The starting design is a nanobody that sits against two helices of its target, UPF0235 protein RUI03_01760 from Parvularcula sp. LCG005.

Target sequence: MPDRTVFLRVTPGASRNAVGGVWIEPGGQRRLVVRVTTAPEKGKANDAVIKILARYLGVSKSSLTIEAGETDRNKRLRMTGLSDDAVARLNAAMSDE

Starting binder: QVQLVESGGGLVQAGGSLRLSCAASGSISSIALMGWYRQAPGKQRDFLAVITRRGRAYYADSVKGRFTISRDNAKNTAYLQMNSLKVEDTAVYYCAAQLRGELFPLYWGQGTQVTVSS

This is the structural model for those sequences.
């Protein structure tokens, strides 16, 4: 079952929770922007990110794992078991604008 | 607020084609995605397709190759062209819109019935 890796840019303390937009780091790596209202305390932003993405994609939280960047705004996320809807919404969120 | 109004549903013979429209009105400048879903009696609502503001489309495997989503930003309207229709495509078809930066589709149309007869 194909796992997928997504690179994230997390903005904690945002005015609202949101998924979408692409941040391009120096060197060209593209990252999906996730905004969370949670303050930037370790572990709390990560839990909010997983909750928000699971809800956005319609998947269980257990199918999402932060593999790298636990204390960093730049995170690597592994996803398992995505439905067609989830894949389409992820691809749409990674597109322009 | 955004309002979505579907049209174009109806009765069609198996093998036929139908084009659905979804007109958006209200605070439409913030719409990032428009999409189509359907729900047959006794089943969960199924994802069919979504399209971005720039026209990039994504489809469920079950309809890929038969259905085409498109979008006319000047008219704030999304379309679903449905070809090679089968009896199992019978359902209420719903338009959905998702605002830029929001977690979920915030707006749904009331649905339009599509009935495919053999």
């Amino acid at each position: 079952m194909p796992d997928r890796t997504v690179f994230l840019r997390v903005t904690p303390g945002a005015s609202r929770n949101a998924v979408g937009g692409v941040w391009i780091e120096p060197g060209g790596q593209r990252r999906l922007v996730v905004r969370v209202t949670t303050a930037p305390e370790k572990g709390k932003a990560n839990d909010a990110v997983i909750k928000i993405l699971a809800r956005y994609l319609g998947v269980s939280k257990s199918s999402l794992t932060i593999e790298a960047g636990e204390t960093d705004r730049n995170k690597r996320l592994r996803m398992t078991g995505l439905s067609d809807d989830a894949v389409a919404r992820l691809n749409a969120a990674m597109s322009d604008e | 607020q955004v309002q979505l109004v579907e049209s174009g549903g109806g009765l069609v013979q198996a093998g036929g084609s139908l084009r659905l429209s979804c007109a958006a009105s209200g605070s439409i400048s913030s719409i990032a995605l428009m999409g189509w879903y359907r729900q047959a009696p006794g089943k969960q609502r199924d994802f069919l397709a979504v399209i971005t503001r720039r026209g990039r489309a994504y489809y469920a495997d079950s309809v890929k190759g038969r259905f085409t989503i498109s979008r006319d930003n000047a008219k704030n309207t999304a379309y679903l062209q449905m070809n090679s229709l089968k009896v199992e495509d019978t359902a209420v078809y719903y338009c959905a819109a998702q605002l830029r930066g929001e977690l979920f589709p915030l707006y749904w149309g009331q649905g339009t019935q599509v009935t495919v007869s053999s």

Residues are numbered sequentially along each chain, not by an antibody scheme. The binder's Leu33, Phe47, Thr52 and Tyr58 lie along the target's C-terminal helix, between Asp84 and Ala92, while the binder's Arg54 and Arg100 meet the target's last residue, Glu97. In CDR3, Leu103 and Phe104 reach a second patch, formed by the target's Asn17 and Ala18 and its helical Ile52 and Tyr56.

All structures and binding effects here are computed, not measured, and may be mistaken. Each trial swaps residues in the parent, the best binder so far.

## Trial 1: Arg54 and Leu103

What happens with Arg54 to Leu in CDR2 and Leu103 to Ser in CDR3? The arginine rests against the target's Glu97, and the leucine against its Asn17, Ala18 and Ile52.

Result: The calculation favors the pair, which becomes the parent. Leu54 settles against the target's Asp96, while Ser103 only grazes its Arg55 and Tyr56. These contacts don't explain the gain, and neither swap can be credited alone.

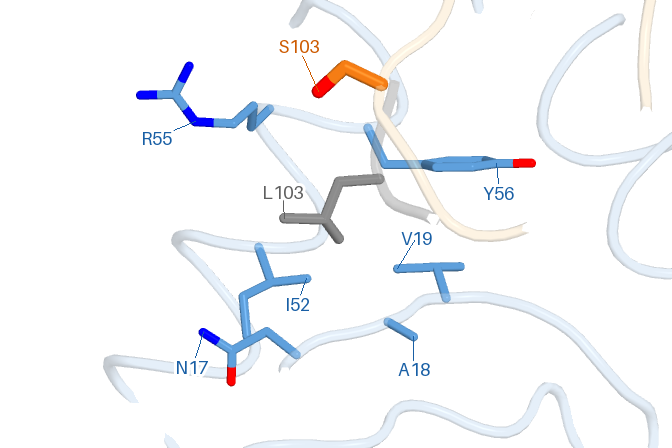
Leu103 to Ser near the target's Asn17, Ala18 and Ile52, with the old side chain gray, the new one orange and target residues blue. Dashes in these pictures mark polar contacts in a single prediction; only those that persist from model to model count as bonds in the text.

## Trial 2: Tyr58, Gln98 and Pro105

How do Tyr58 to Val, Gln98 to Asn and Pro105 to Thr fare together? Tyr58, in CDR2, covers the target's Ala88, Asn91 and Ala92 and hydrogen-bonds to its Ser95. In CDR3, Gln98 brushes the target's Tyr56, and Pro105 its Arg89.

Result: The predicted effect is strongly negative, and no reliable pose emerges. Valine may be too short to replace a ring lying across the helix, though the other swaps could contribute.

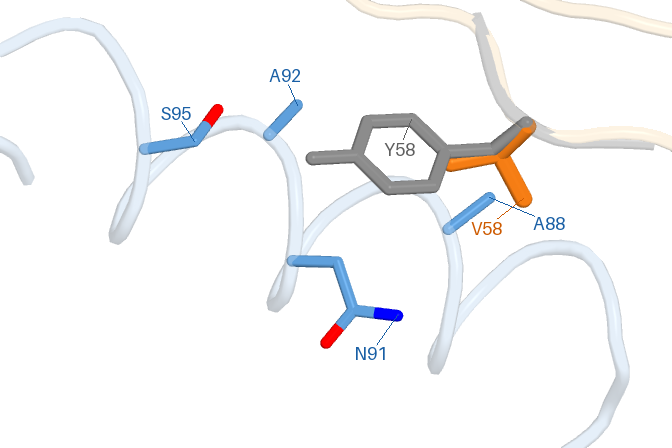
Tyr58 to Val, overlaid on the parent's pose, with the target's Ala88, Asn91, Ala92 and Ser95.

## Trial 3: Phe104

What does Phe104 to Trp do? In this parent, the CDR3 ring leans on the target's Arg89.

Result: The swap is disfavored by the calculation. The variant cannot be placed with confidence, so contacts offer no explanation for how the larger ring fares in this setting.

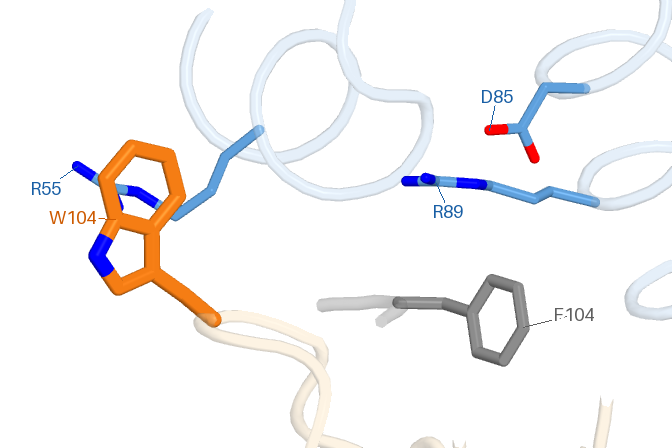
Phe104 to Trp, overlaid on the parent's pose, with the target's Arg55, Asp85 and Arg89.

## Trial 4: Leu54, Tyr58 and Arg100

What about Leu54 to Gln, Tyr58 to Val and Arg100 to Pro? Leu54 contacts the target's Asp96, Tyr58 spans its C-terminal helix, and Arg100 just reaches its Glu97.

Result: The calculation strongly disfavors the set and leaves the pose uncertain. Val58, shared with trial 2, is a suspect, but proline could also distort CDR3 by restricting its backbone.

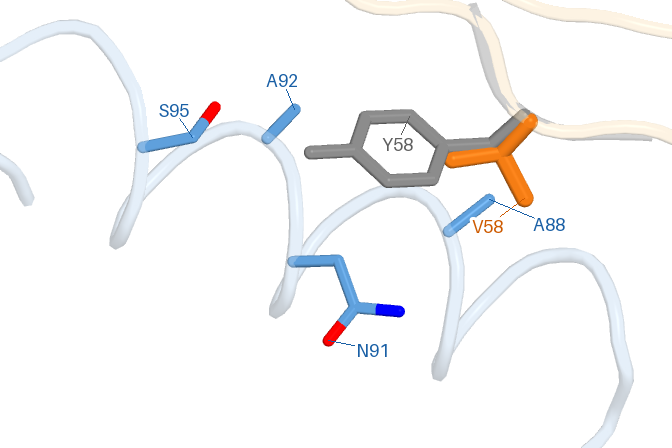
Tyr58 to Val, superimposed on the parent's pose, beside the target's Ala88, Asn91, Ala92 and Ser95.

## Trial 5: Thr52, Gln98 and Phe104

What comes of Thr52 to Ser, Gln98 to Leu and Phe104 to Gln? Thr52, in CDR2, touches the target's Ala92 and hydrogen-bonds to its Asp96. Gln98 skims the target's Tyr56, and Phe104 meets its Arg89.

Result: The predicted effect is about neutral, and the parent stays. The binder shifts, leaving Ser52 and Gln104 with only glancing contacts. Leu98 now packs against the target's Tyr56 and Arg89, and the binder's Leu33 also reaches that arginine, perhaps offsetting the losses.

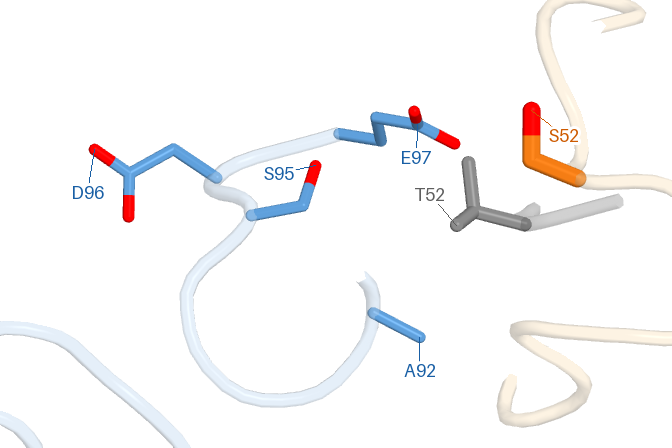
Thr52 to Ser, with the target's Ala92, Ser95, Asp96 and Glu97.

## Trial 6: Leu33 and Leu106

How does the binder take Leu33 to Phe with Leu106 to Trp? Leu33, in CDR1, sits on the target's Ala92. Leu106, in CDR3, has no lasting contact with the target.

Result: The predicted effect is negative, with no dependable pose. Both swaps add bulk, and this trial alone cannot say which is responsible.

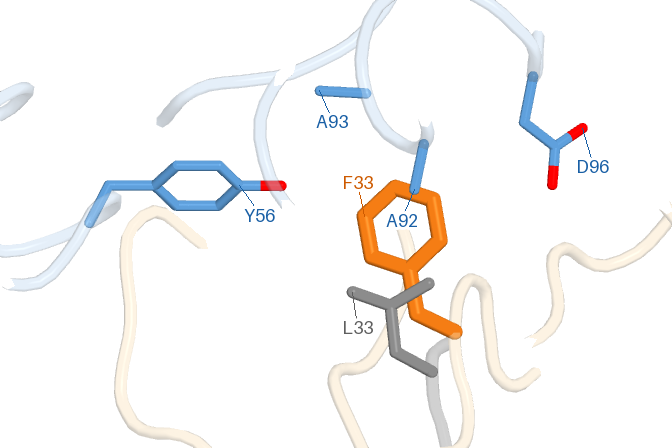
Leu33 to Phe, with the target's Tyr56, Ala92, Ala93 and Asp96.

## Trial 7: Arg56

What follows from Arg56 to Phe? This CDR2 arginine makes only light contact with the target's Ser95 and Asp96.

Result: The calculation disfavors it, even though Phe56 packs against the target's Ser95. A positive side chain may suit the target's acidic tail better than a hydrophobic ring does, even without a salt bridge.

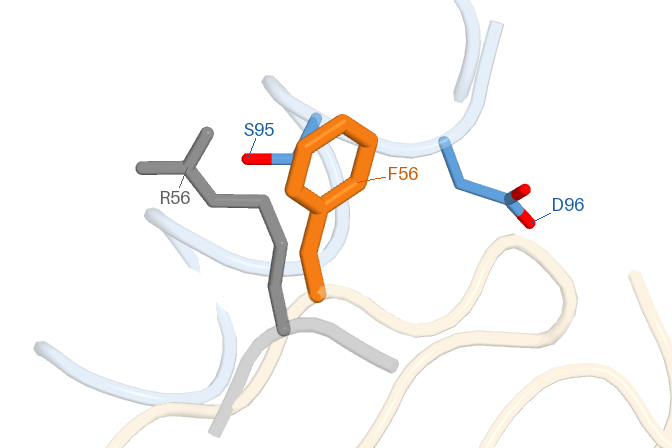
Arg56 to Phe, with the target's Ser95 and Asp96.

## Trial 8: Phe104

What does Phe104 to Leu change? It replaces the ring beside the target's Arg89 with a smaller, branched hydrophobic group.

Result: The calculation is roughly indifferent, so the parent is kept. Leu104 lies against the target's Arg55, and the binder's Thr52 and the backbone of its Leu54 gain hydrogen bonds to the target's Glu97. An aromatic ring at 104 appears dispensable in this parent.

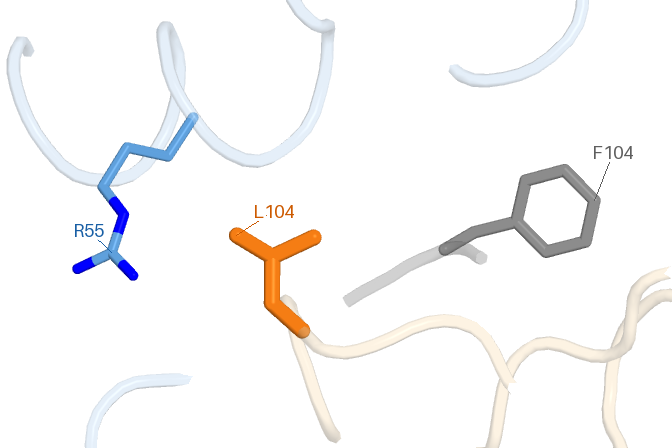
Phe104 to Leu beside the target's Arg55, with the parent laid onto the new pose.

## Trial 9: Leu106

What does Leu106 to Trp do by itself? The leucine has no steady partner on the target.

Result: The predicted effect is positive, and this is the new parent. Trp106 reaches the target's Arg89, and the binder's Thr52 and the backbone of its Leu54 form hydrogen bonds to the target's Glu97. Tryptophan's broad face is a good surface for arginine, which may explain the gain. Since trial 6 differs only by Phe33, that swap is implicated in the earlier loss.

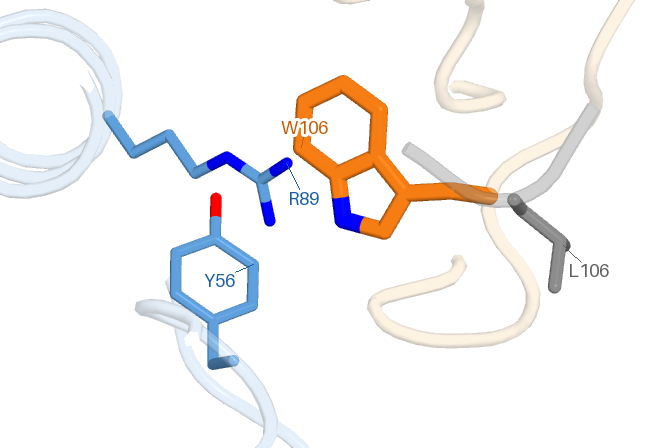
Leu106 to Trp, with the target's Tyr56 and Arg89.

## Trial 10: Leu33 and Phe104

How do Leu33 to Phe and Phe104 to Trp combine? Leu33 rests on the target's Ala92, and Phe104 now nestles among its Ile52, Arg55 and Tyr56.

Result: The pair is strongly disfavored by the calculation. Phe33 spreads over the target's Ala92 and Ala93, while Trp104 keeps only its Arg55. Extra bulk at 33 may keep CDR3 from seating properly.

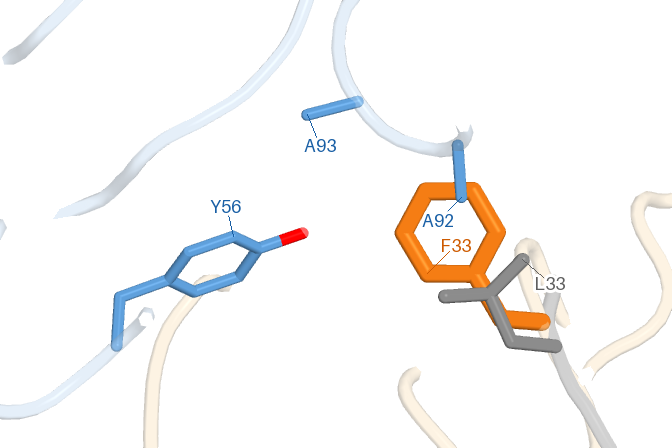
Leu33 to Phe, with the target's Tyr56, Ala92 and Ala93.

## Trial 11: Leu33, Tyr58 and Phe104

What if Tyr58 to Phe accompanies Leu33 to Phe and Phe104 to Trp? Tyr58 covers the target's Ala88, Asn91 and Ala92, with Leu33 also on that last alanine and Phe104 on the other helix.

Result: The predicted effect is negative. Phe33 and Trp104 make the same contacts as in trial 10, and Phe58 loses the target's Ala88. The binder's Glu102 gains a salt bridge to the target's Arg16, but Thr52 and Leu54 lose their hydrogen bonds to the target's Glu97. The setback is smaller than in trial 10, suggesting that removing the hydroxyl at 58 helps here.

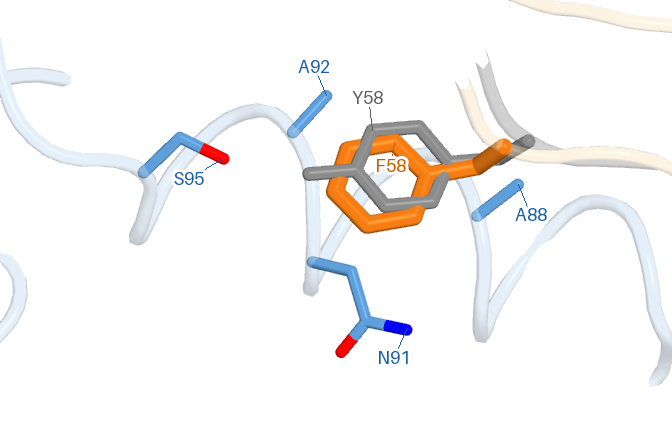
Tyr58 to Phe, with the target's Ala88, Asn91, Ala92 and Ser95.

## Trial 12: Leu33, Val50 and Tyr58

What results from Leu33 to Phe, Val50 to Met and Tyr58 to Phe? All face the target's C-terminal helix: Leu33 at Ala92, CDR2's Val50 at Ala88, and Tyr58 across both alanines and Asn91.

Result: The calculation strongly disfavors this combination. Met50 extends to the target's Arg89, but Phe58 slips off its Ala88, and Phe33 leaves its Ala92 to graze its Tyr56 and Arg89. Crowding by Phe33 is a plausible cause.

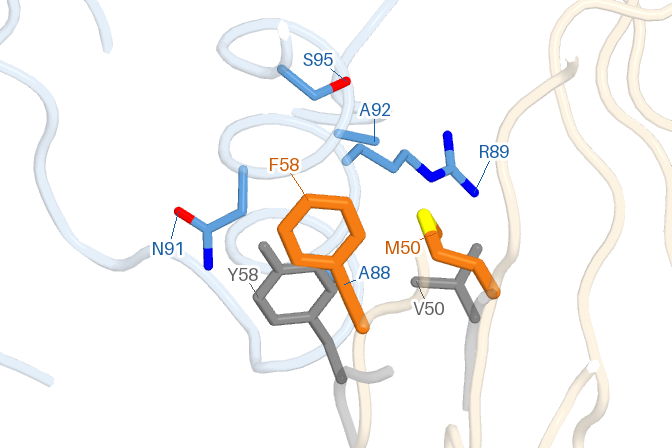
Tyr58 to Phe and Val50 to Met, with the target's Ala88, Arg89, Asn91 and Ala92.

## Trial 13: Val50, Tyr58 and Phe104

What about Val50 to Met, Tyr58 to Phe and Phe104 to Trp? Val50 touches the target's Ala88, Tyr58 its Ala88, Asn91 and Ala92, and Phe104 its Ile52, Arg55 and Tyr56.

Result: The calculation strongly favors the set, and it becomes the parent. Met50 adds the target's Arg89, Phe58 retains the tyrosine's packing, and Trp104 keeps the phenylalanine's partners while reaching the target's Asn17. Fuller packing on both helices probably helps, though no single swap earns the credit. Trp104 seems to depend on its surroundings: unlike in trial 3, it has Met50, Phe58 and Trp106 alongside, and unlike in trials 10 and 11, position 33 is leucine.

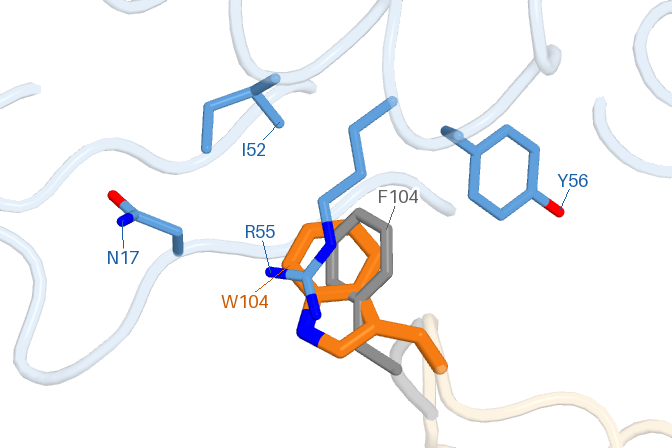
Phe104 to Trp, with the target's Asn17, Ile52, Arg55 and Tyr56.

## Trial 14: Leu33 and Thr52

How do Leu33 to Trp and Thr52 to Asn play out? Both old residues touch the target's Ala92, and Thr52 also hydrogen-bonds to its Glu97.

Result: The predicted effect is large and negative. Trp33 contacts the target's Ala92 and Ser95, but Asn52 makes only faint contacts. The binder's Arg53 and Leu54 lose their backbone hydrogen bonds to the target's Glu97, and its Ala60 leaves the target's Asp84. A new salt bridge from the binder's Arg100 to that glutamate apparently cannot make up for the loosened grip.

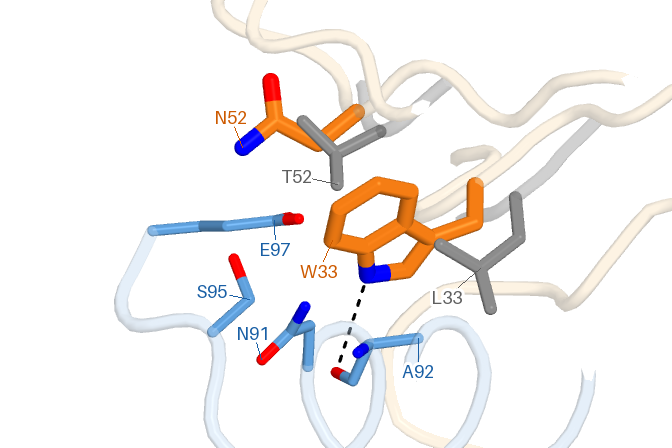
Thr52 to Asn and Leu33 to Trp, with the target's Ala92, Ser95 and Glu97.

## Trial 15: Met50, Thr52 and Trp106

What happens with Met50 to Leu, Thr52 to Tyr and Trp106 to Glu? Met50 and Trp106 both press on the target's Arg89, while Thr52 sits against its Ala92 and Glu97.

Result: The set is heavily disfavored by the calculation, and its pose is unresolved. Tyrosine may be too large for position 52, and glutamate, despite complementing arginine's charge, lacks tryptophan's packing surface.

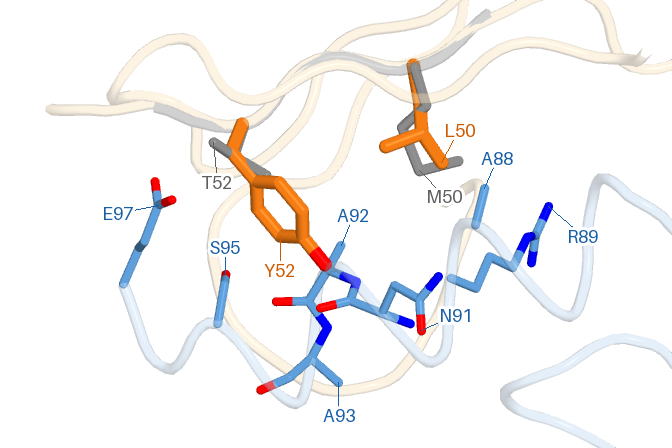
Thr52 to Tyr and Met50 to Leu, overlaid on the parent's pose, with the target's Ala88, Arg89, Ala92 and Glu97.

## Trial 16: Arg53 and Gln98

What is the effect of Arg53 to Trp with Gln98 to Ser? Arg53, in CDR2, hydrogen-bonds through its backbone to the target's Glu97. Gln98 lightly touches the target's Tyr56.

Result: The predicted effect is strongly negative. Trp53 keeps the backbone bond, but Ser98 has no steady target contact, and the binder's Trp104 loses the target's Ile52 and Tyr56. Gln98 may help position CDR3, or the lost positive charge near the acidic tail may matter.

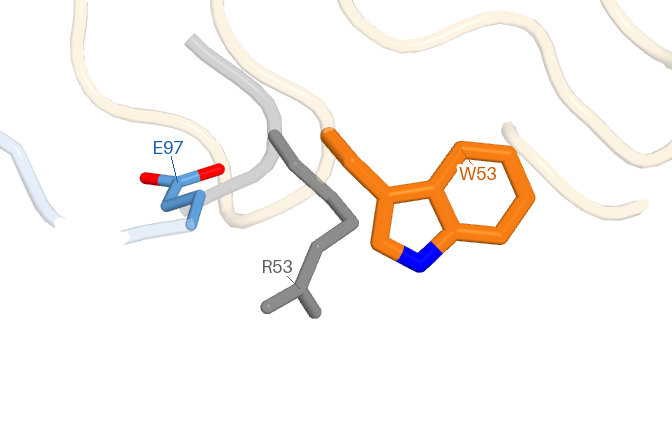
Arg53 to Trp, with the target's Glu97.

## Trial 17: Leu33, Arg53 and Arg56

How do Leu33 to Met, Arg53 to Trp and Arg56 to Ser fare? Their present partners on the target are Ala92, Glu97 and Ser95, respectively.

Result: The calculation disfavors them. Met33 and Trp53 preserve the old contacts, but Ser56 hardly reaches the target, and the binder's Arg100 loses its hydrogen bond to the backbone of the target's Glu97. Removing positive charge near the tail is a possible cause, consistent with trials 7 and 16.

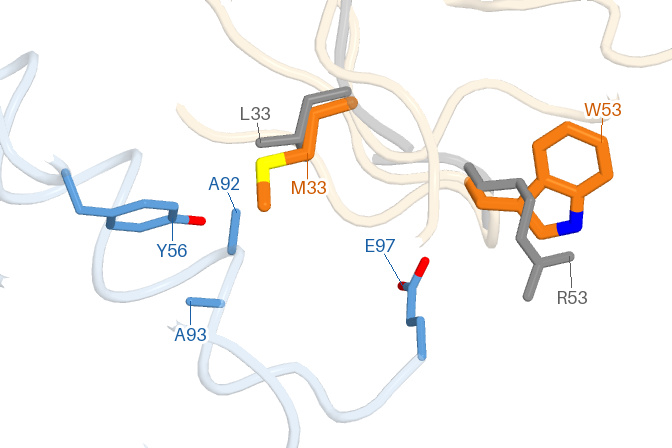
Leu33 to Met and Arg53 to Trp, with the target's Tyr56, Ala92, Ala93 and Glu97.

## Trial 18: Leu33

What does Leu33 to Ile do? The swap keeps the size of the side chain on the target's Ala92 but moves its branch point.

Result: The predicted effect is essentially nil, and the parent stands. Ile33 stays on the target's Ala92, and the binder's Ser103 picks up the target's Ala18. Either compact shape seems to fit.

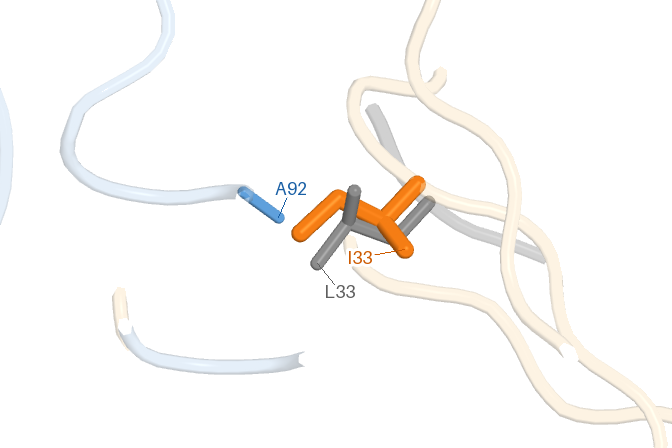
Leu33 to Ile, with the target's Ala92.

## What this target wants

The best design comes from trial 13. It carries Met50, Leu54, Phe58, Ser103, Trp104 and Trp106, and the calculation strongly favors it over the start, with a confidently modelled interface.

Final binder: QVQLVESGGGLVQAGGSLRLSCAASGSISSIALMGWYRQAPGKQRDFLAMITRLGRAFYADSVKGRFTISRDNAKNTAYLQMNSLKVEDTAVYYCAAQLRGESWPWYWGQGTQVTVSS

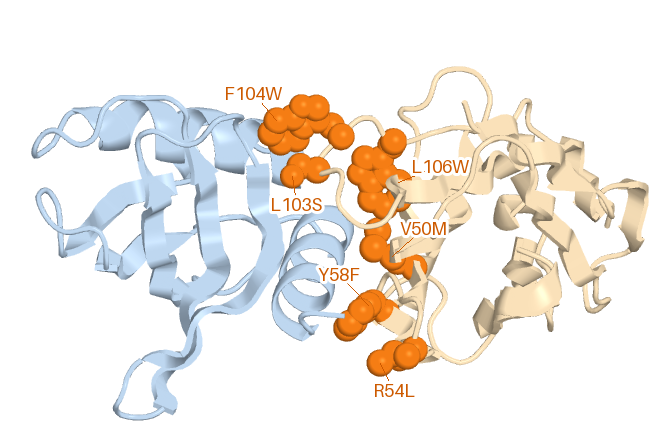
The final complex, with the target pale blue, the binder pale orange and the side chains that differ from the start as orange spheres.

Along the target's C-terminal helix, the predictions favor hydrophobic cover: leucine or isoleucine at binder position 33, Met50 and an aromatic ring at 58 over the exposed alanines, and Trp106 against the target's Arg89. The untested framework residues Tyr37 and Phe47 also contribute contacts, with Tyr37 hydrogen-bonding to the target's Asp85 and Arg89.

At the patch around the target's Ile52, Arg55 and Tyr56, they favor Trp104, but only as part of the set with Met50 and Phe58 in a binder carrying Trp106. Beside it, the small, polar Ser103 hydrogen-bonds to the backbone of the target's Val19. At the acidic tail, they favor keeping Thr52 and the CDR2 backbone bonded to the target's Glu97, with the binder's Arg53, Arg56 and Arg100 nearby.

The predictions argue against an aromatic ring at binder position 33 and against phenylalanine at 56. Valine at 58, larger residues at 52 and tryptophan at 53 also look unpromising, although each appears only in combination with other swaps.